Designing a nanobody against an excinuclease ATPase subunit

The target is the excinuclease ATPase subunit from Thiotrichales, possibly one domain of it: MKRSKLINTALPIFVATTALAISACSSNTGLGNYNINQAMSSMPTKVKTQTTDFKFYFGKNSAPAGAKDLGEITTSRRANAFAKDPVASCNWVFYSALLSLESQAKEMGGDGVANIQSNWKNNTTSSTDTYVCENGLWMSGVALKGNAIKQ

The starting nanobody, numbered sequentially like the target rather than by an antibody scheme: QVQLVESGGGLVQAGGSLRLSCAASGRTSGISAMGWFRQAPGKEREFVAAIDWSDGSTYYADSVKGRFTISRDNAKNTVYLQMNSLKPEDTAVYYCAALLLSPGVEWDPDSVDYWGQGTQVTVSS

Predicted structure:
């Protein structure tokens, strides 16, 4: 059965770290909060090389001091979730959303995106630690909004 | 920045064939998939076909399966849409599209990273 991930409670194994309880409680459908730092540290080389010399700042009021606000940008992305680990699937969609924001910001003359917040189905939520992903049986989805900036 | 330039549109009789091309230029090393959408007057832009660079996987809208074939030229950043057995219902502006990360499924127009300017295909009865 391709829903074997429902019983998979795989957690990151870190002995020396007080790892936060990850949403490994086998909820693999519906809305969830996913760890931004883990996603950024797991970024594939293909994505990492495209984000070189570009900065993402998460959470309301996250723009660095002195940054010029170039305007609000938004993105909504989906990708295949079938027979995939929910964290990996959501992270892939999250990377697609970040690259979309980067492309938009660069077209506006920017070198970063600040005030990044989840905006899935126009429900805006702010966190410096998590992003919202809807992980369904067939598809995962992430929507982000933020402001293009120039430092 | 990536630019997409379509060519190959035109007028064709029902039952005929047409081949569209889309050449990508600029910072193309980040593109992982290319494809086609179409938009008939008064309708929303709809997915037609896509091809993934990494594994060659292809995706087709149900309305074109068996009639249209997407392919790529590996030596060029160019994709082709071979359209056979054309019907008046295929009349539309066809847009080339490119994605930085392939979703592994049929594409949503809101998820496209780059668009071409479009080429008109008109199928007469």
């Amino acid at each position: 059965m391709k829903r074997s991930k429902l019983i998979n409670t795989a957690l990151p194994i870190f002995v020396a770290t007080t790892a936060l309880a990850i949403s490994a409680c086998s909820s693999n459908t519906g809305l969830g909060n996913y760890n931004i730092n883990q996603a950024m540290s797991s970024m594939p080389t293909k994505v990492k090389t495209q984000t070189t010399d570009f900065k993402f700042y998460f959470g309301k009021n996250s723009a660095p001091a002195g940054a010029k606000d170039l305007g609000e940008i938004t993105t909504s992305r989906r990708a295949n979730a079938f027979a995939k680990d929910p964290v990996a699937s959501c992270n892939w969609v999250f990377y697609s959303a970040l690259l979309s924001l980067e492309s938009q910001a660069k077209e506006m003359g920017g070198d970063g995106v600040a005030n990044i917040q989840s905006n899935w189905k126009n429900n805006t939520t702010s966190s410096t630690d998590t992003y919202v992903c809807e992980n369904g049986l067939w598809m995962s989805g992430v929507a982000l909004k933020g402001n293009a900036i120039k430092q | 920045q990536v630019q997409l330039v379509e060519s190959g549109g035109g007028l064709v009789q029902a039952g005929g064939s047409l081949r569209l091309s889309c050449a990508a230029s600029g910072r193309t090393s980040g593109i992982s998939a290319m494809g086609w959408f179409r938009q008939a007057p008064g309708k929303e832009r709809e997915f037609v076909a896509a091809i993934d660079w990494s594994d060659g996987s292809t995706y087709y809208a149900d309305s074109v399966k068996g009639r249209f074939t997407i392919s790529r030229d590996n030596a060029k950043n160019t994709v082709y849409l071979q359209m056979n057995s054309l019907k008046p219902e295929d009349t539309a502006v066809y847009y080339c599209a490119a994605l930085l990360l392939s979703p592994g499924v049929e594409w949503d127009p809101d998820s496209v990273d780059y668009w071409g300017q479009g080429t008109q295909v008109t199928v007469s009865s």

All structures and binding outcomes here come from computation, and none has been measured.

1. Problem: What does D to N at position 113, in the binder's CDR3 loop, do? Solution: Predicted binding is much weaker, so the starting sequence remains the working design. D113 forms a salt bridge with target R77, whereas the mutant cannot be placed reliably on the target. Asparagine is similar in size but neutral, which suggests that the charge matters.

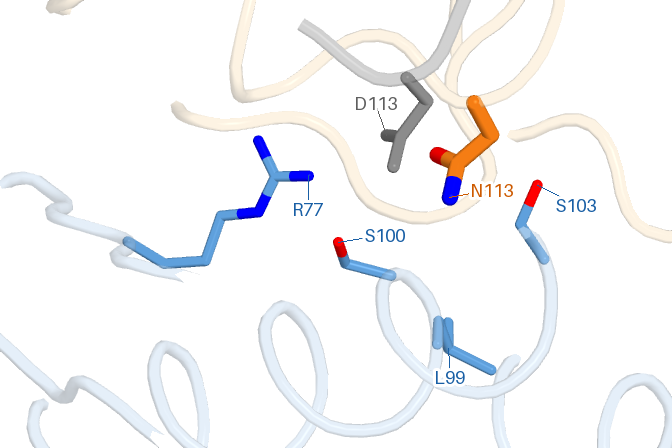
D to N at position 113, with the old side chain gray, the new one orange, and target R77, L99, S100 and S103 blue. Throughout, dashed lines are the polar contacts of just the one model drawn; the text counts only contacts that most of the models share.

2. Problem: How does D to G at position 108, also in CDR3, fare? Solution: It greatly weakens predicted binding and is dropped. Glycine cannot make D108's salt bridge with target R78 and may also loosen the loop. No dependable complex emerges.

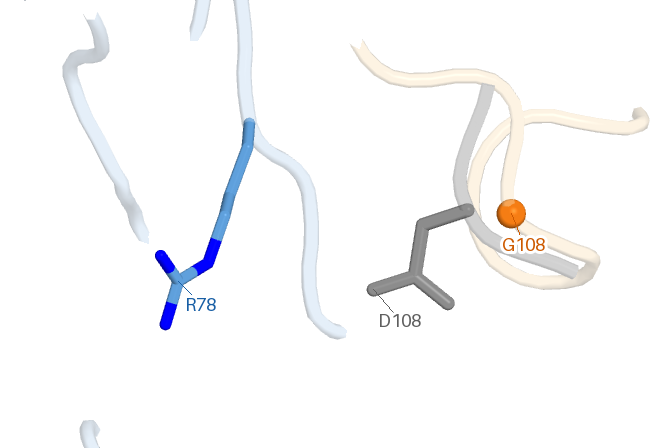
D to G at position 108, beside target R78.

3. Problem: What about G to N at position 30 in CDR1, together with L to W at position 101 in CDR3? Solution: Predicted binding is far weaker, and neither is kept. G30 only grazes target K46 and Q50, while L101 nestles against the target's helical residues V47, W92, Y95, S96 and L99. Tryptophan may overfill that largely hydrophobic patch, but the mutant's placement is uncertain and either mutation could be responsible.

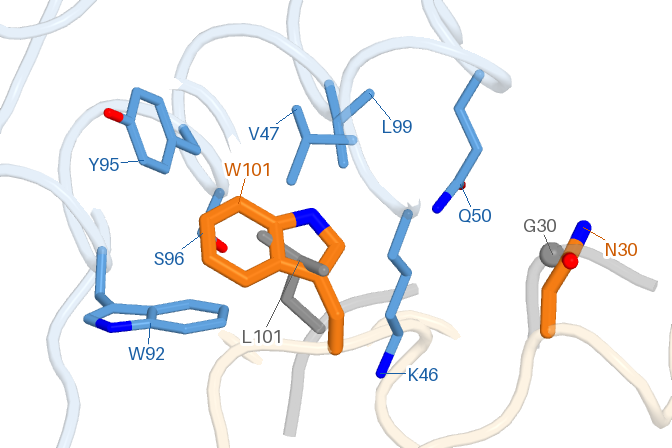
G to N at position 30 and L to W at position 101, with target K46, V47, Q50, W92, Y95, S96 and L99.

4. Problem: What happens with G to S at position 30? Solution: Predicted binding is stronger, and this mutant becomes the working design. Where glycine skims target K46 and Q50, serine hydrogen-bonds to K46 through its backbone. Being less flexible than glycine, it may help by steadying CDR1.

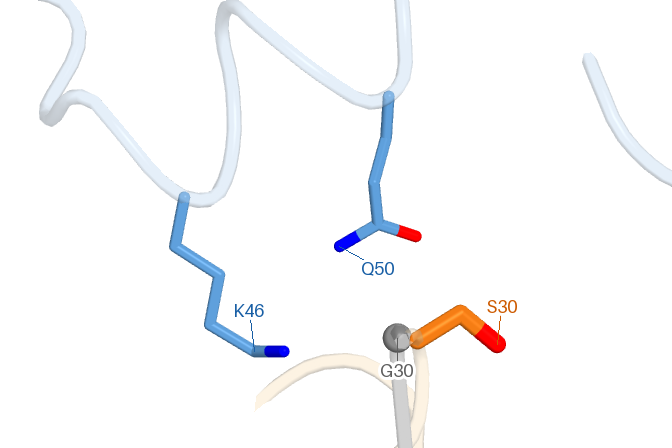
G to S at position 30, near target K46 and Q50.

5. Problem: How does D to Y at position 113 compare? Solution: The mutant is set aside, with much weaker predicted binding and no trustworthy pose. Tyrosine, like asparagine, cannot form the salt bridge with target R77, so both replacements point to a need for negative charge.

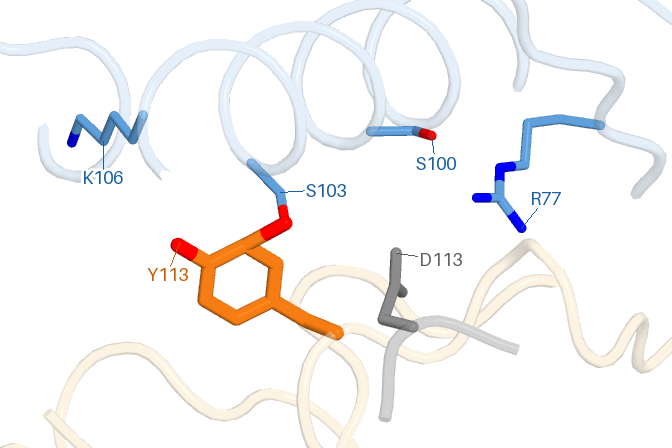
D to Y at position 113, with target R77, S100, S103 and K106.

6. Problem: What follows from S to E at position 111, in CDR3? Solution: Predicted binding strengthens, and E111 joins the working design. Both residues rest against target R77 and bond to it through their backbone, but the side chain's hydrogen bond moves from the backbone of target S76 to that of R78. An extra negative charge plausibly suits these two arginines.

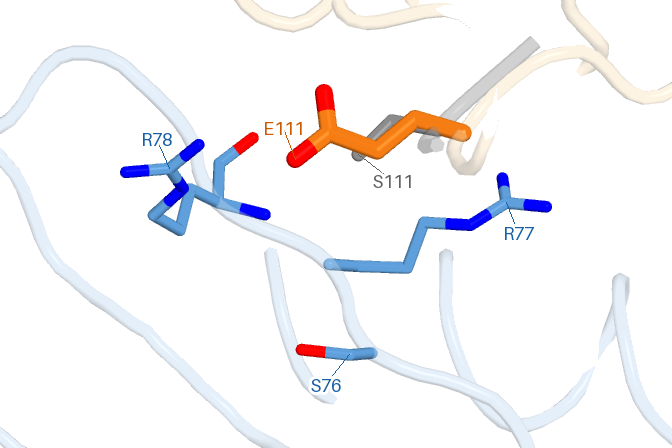
S to E at position 111, alongside target S76, R77 and R78.

7. Problem: What do P to N at position 103 and V to L at position 105 do together in CDR3? Solution: They give stronger predicted binding, and both are carried forward. N103 keeps proline's contact with target A79 and its backbone pairing with N80. L105 lies against target R78, A79 and N80, where valine meets N80 and M139. The backbones of binder G104 and E106 gain hydrogen bonds to target N80 and R78 respectively, while E111 loses its bond to the R78 backbone. The loop seems to fit this strand better, though neither mutation can be credited alone.

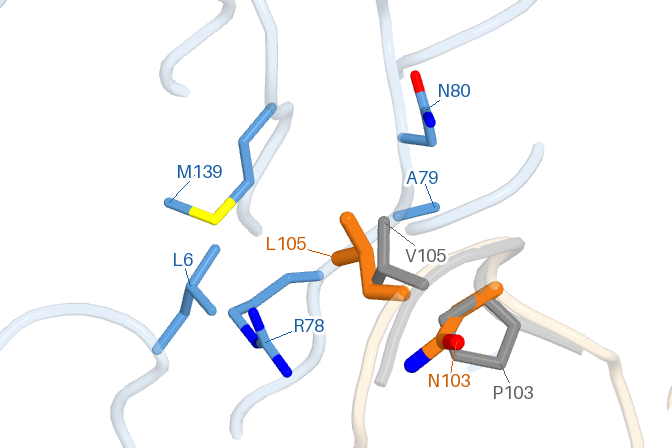
P to N at position 103 and V to L at position 105, with target L6, R78, A79, N80 and M139.

8. Problem: What is the effect of I to D at position 31, in CDR1? Solution: Predicted binding becomes far weaker, so I31 stays. Isoleucine brushes target K46, but the mutant sits differently, with aspartate just reaching target R78 and M139. Binder S29 and L101 lose their contacts with K46, and G104 its bond to target N80. The new charge may favor a poorer arrangement.

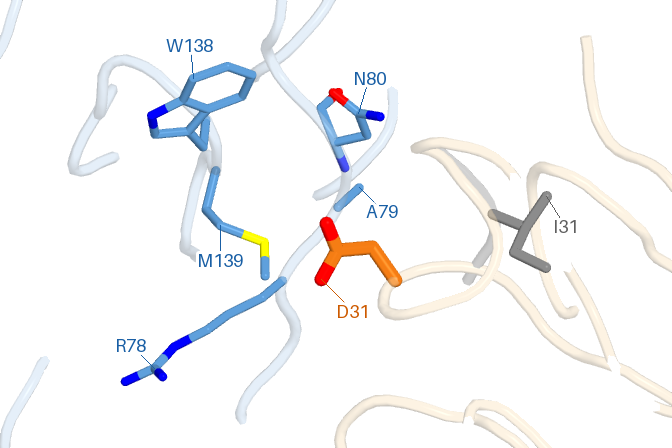
I to D at position 31, with the old binder overlaid on the new pose near target R78, A79, N80, W138 and M139.

9. Problem: And S to H at position 32, next along CDR1? Solution: Predicted binding is much weaker, and serine is retained. Histidine presses against target K46, which serine hardly reaches, but the binder shifts. Its S29 and L101 lose hold of K46, and its E106 loses the backbone bond to target R78. The larger ring may crowd this spot.

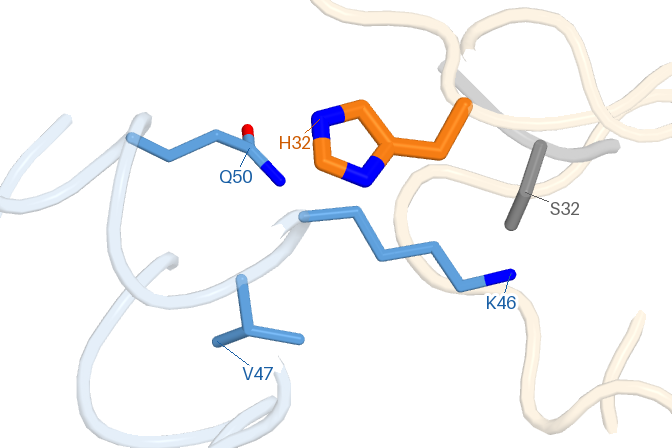
S to H at position 32, with target K46, V47 and Q50.

10. Problem: What does I to L at position 31 change? Solution: Predicted binding is about the same, so the working design stands. Leucine turns a glancing contact with target K46 into a hydrogen bond from its backbone, and binder S30 settles against target Q50. These added contacts bring no clear benefit, for reasons the structure does not reveal.

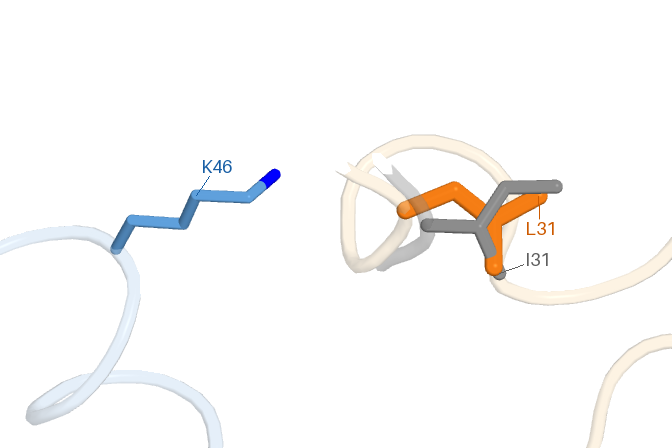
I to L at position 31, beside target K46.

11. Problem: What comes of S to G at position 30 plus N to P at position 103? Solution: Restoring these starting residues makes predicted binding weaker, so S30 and N103 remain. Contacts at both positions are unchanged: light ones with target K46 and Q50, and closer ones with A79 and N80. However, binder S29 loses its bond to K46 and L105 its packing against target R78, although E111 regains its bond to the R78 backbone. The effect may work through loop shape and cannot be assigned to either mutation.

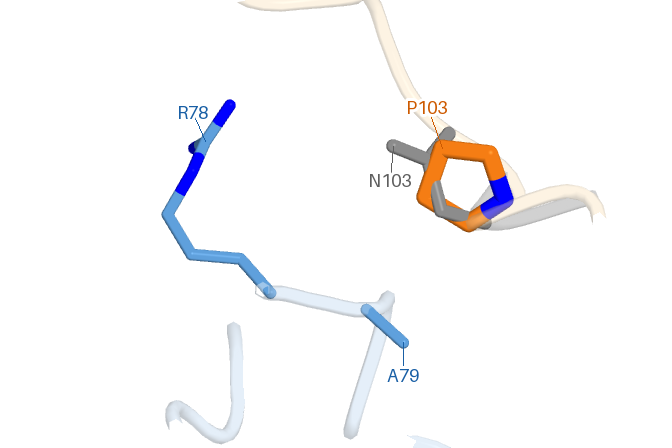
N to P at position 103, with target R78 and A79.

12. Problem: How do L to V at position 105 and D to Y at position 108 fare together? Solution: Predicted binding is far weaker, and both are discarded. Valine still meets target N80 but no longer R78 or A79. Tyrosine trades the R78 salt bridge for packing against target N80, W138 and M139, and binder G104 loses its bond to N80. A cost from the missing charge would agree with mutant 2, but valine may contribute too.

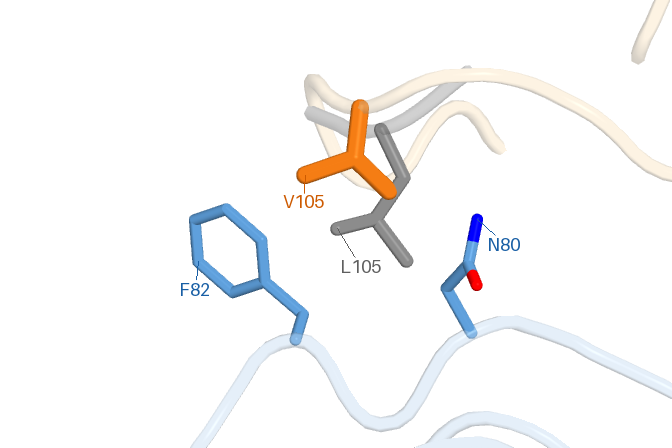
L to V at position 105, with the old binder overlaid on the new pose near target N80 and F82.

13. Problem: What about L to W at position 100, in CDR3? Solution: Much weaker predicted binding leaves the working design unchanged. L100 makes a hydrophobic contact with target L99. Tryptophan may be too bulky beside that helix, though there is no reliable complex to inspect.

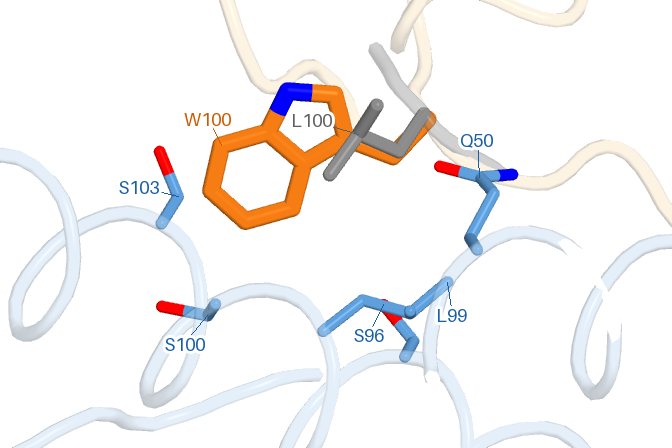
L to W at position 100, with target Q50, S96, L99, S100 and S103.

14. Problem: What does D to I at position 110, in CDR3, do? Solution: It weakens predicted binding sharply and is not kept. Aspartate only skirts target S76 and R77, whereas isoleucine lies against target R78 and M139 in a shifted pose. Binder Q1 picks up target S103 and E107, and binder R27 leans on K106, but the binder's S29, S102 and N103 lose contacts with target K46, W92 and A79 respectively. D110 may matter by keeping negative charge near the arginines.

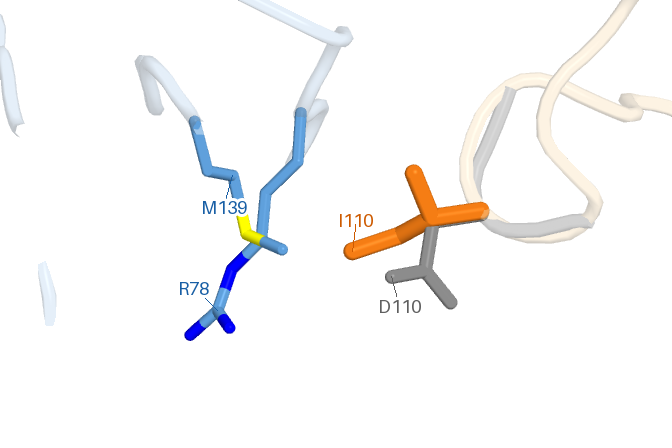
D to I at position 110, with the old binder overlaid on the new pose near target R78 and M139.

15. Problem: How does L to F at position 100 turn out? Solution: Predicted binding is far weaker, so leucine keeps its place against target L99. As with tryptophan, no convincing pose appears, suggesting that rigid aromatic rings fit poorly here.

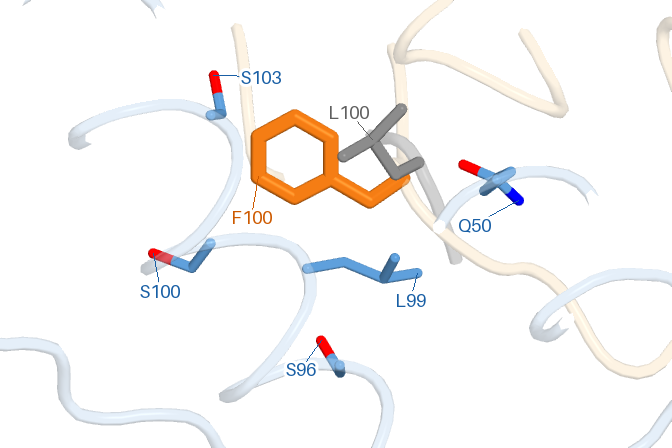
L to F at position 100, with target Q50, S96, L99, S100 and S103.

16. Problem: What happens with S to T at position 30? Solution: Predicted binding is essentially unchanged, and serine stays. S30 now makes only light contact with target K46 and Q50, while threonine sits against Q50. Its extra methyl group appears to be tolerated without adding much.

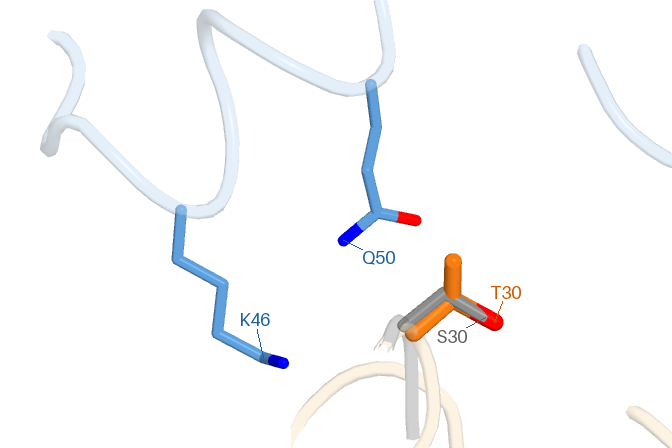
S to T at position 30, near target K46 and Q50.

The best design overall is mutant 7, whose predicted binding is far stronger than the starting nanobody's and whose interface is modelled with confidence. It carries G to S at position 30, P to N at position 103, V to L at position 105 and S to E at position 111.

Its sequence is: QVQLVESGGGLVQAGGSLRLSCAASGRTSSISAMGWFRQAPGKEREFVAAIDWSDGSTYYADSVKGRFTISRDNAKNTVYLQMNSLKPEDTAVYYCAALLLSNGLEWDPDEVDYWGQGTQVTVSS

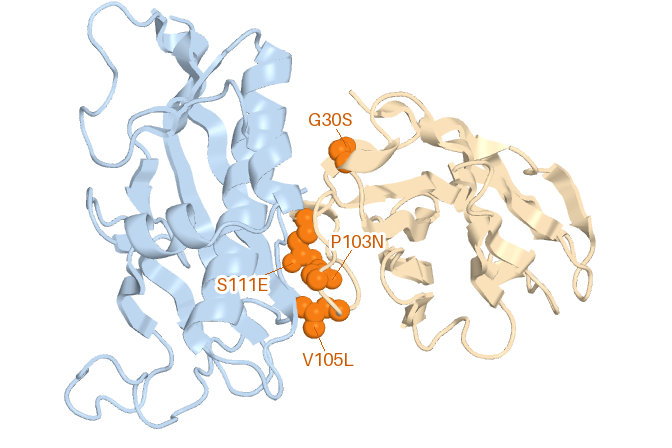
The final complex, with the target pale blue, the binder pale orange and the side chains that differ from the start as orange spheres.

Against this target, the predictions favor a CDR3 that combines negative charge with aliphatic packing. Binder D113 forms a salt bridge with target R77, and D108 and E111 do the same with R78. Binder L100 meets target L99, while L101 covers target K46, V47, W92, Y95, S96 and L99. Asparagine at 103 and leucine at 105 are favored as a pair, within a stretch from S102 to E106 whose backbone bonds to target W92, N80 and R78.

In CDR1, where the backbone of S29 bonds to target K46, the predictions favor serine or threonine at 30, isoleucine or leucine at 31, and a small serine at 32. They argue against aspartate at 31, histidine at 32, aromatic rings at 100 and, less certainly, tryptophan at 101. They also disfavor removing the negative charge at 108, 110 or 113, even though D110 makes little direct contact.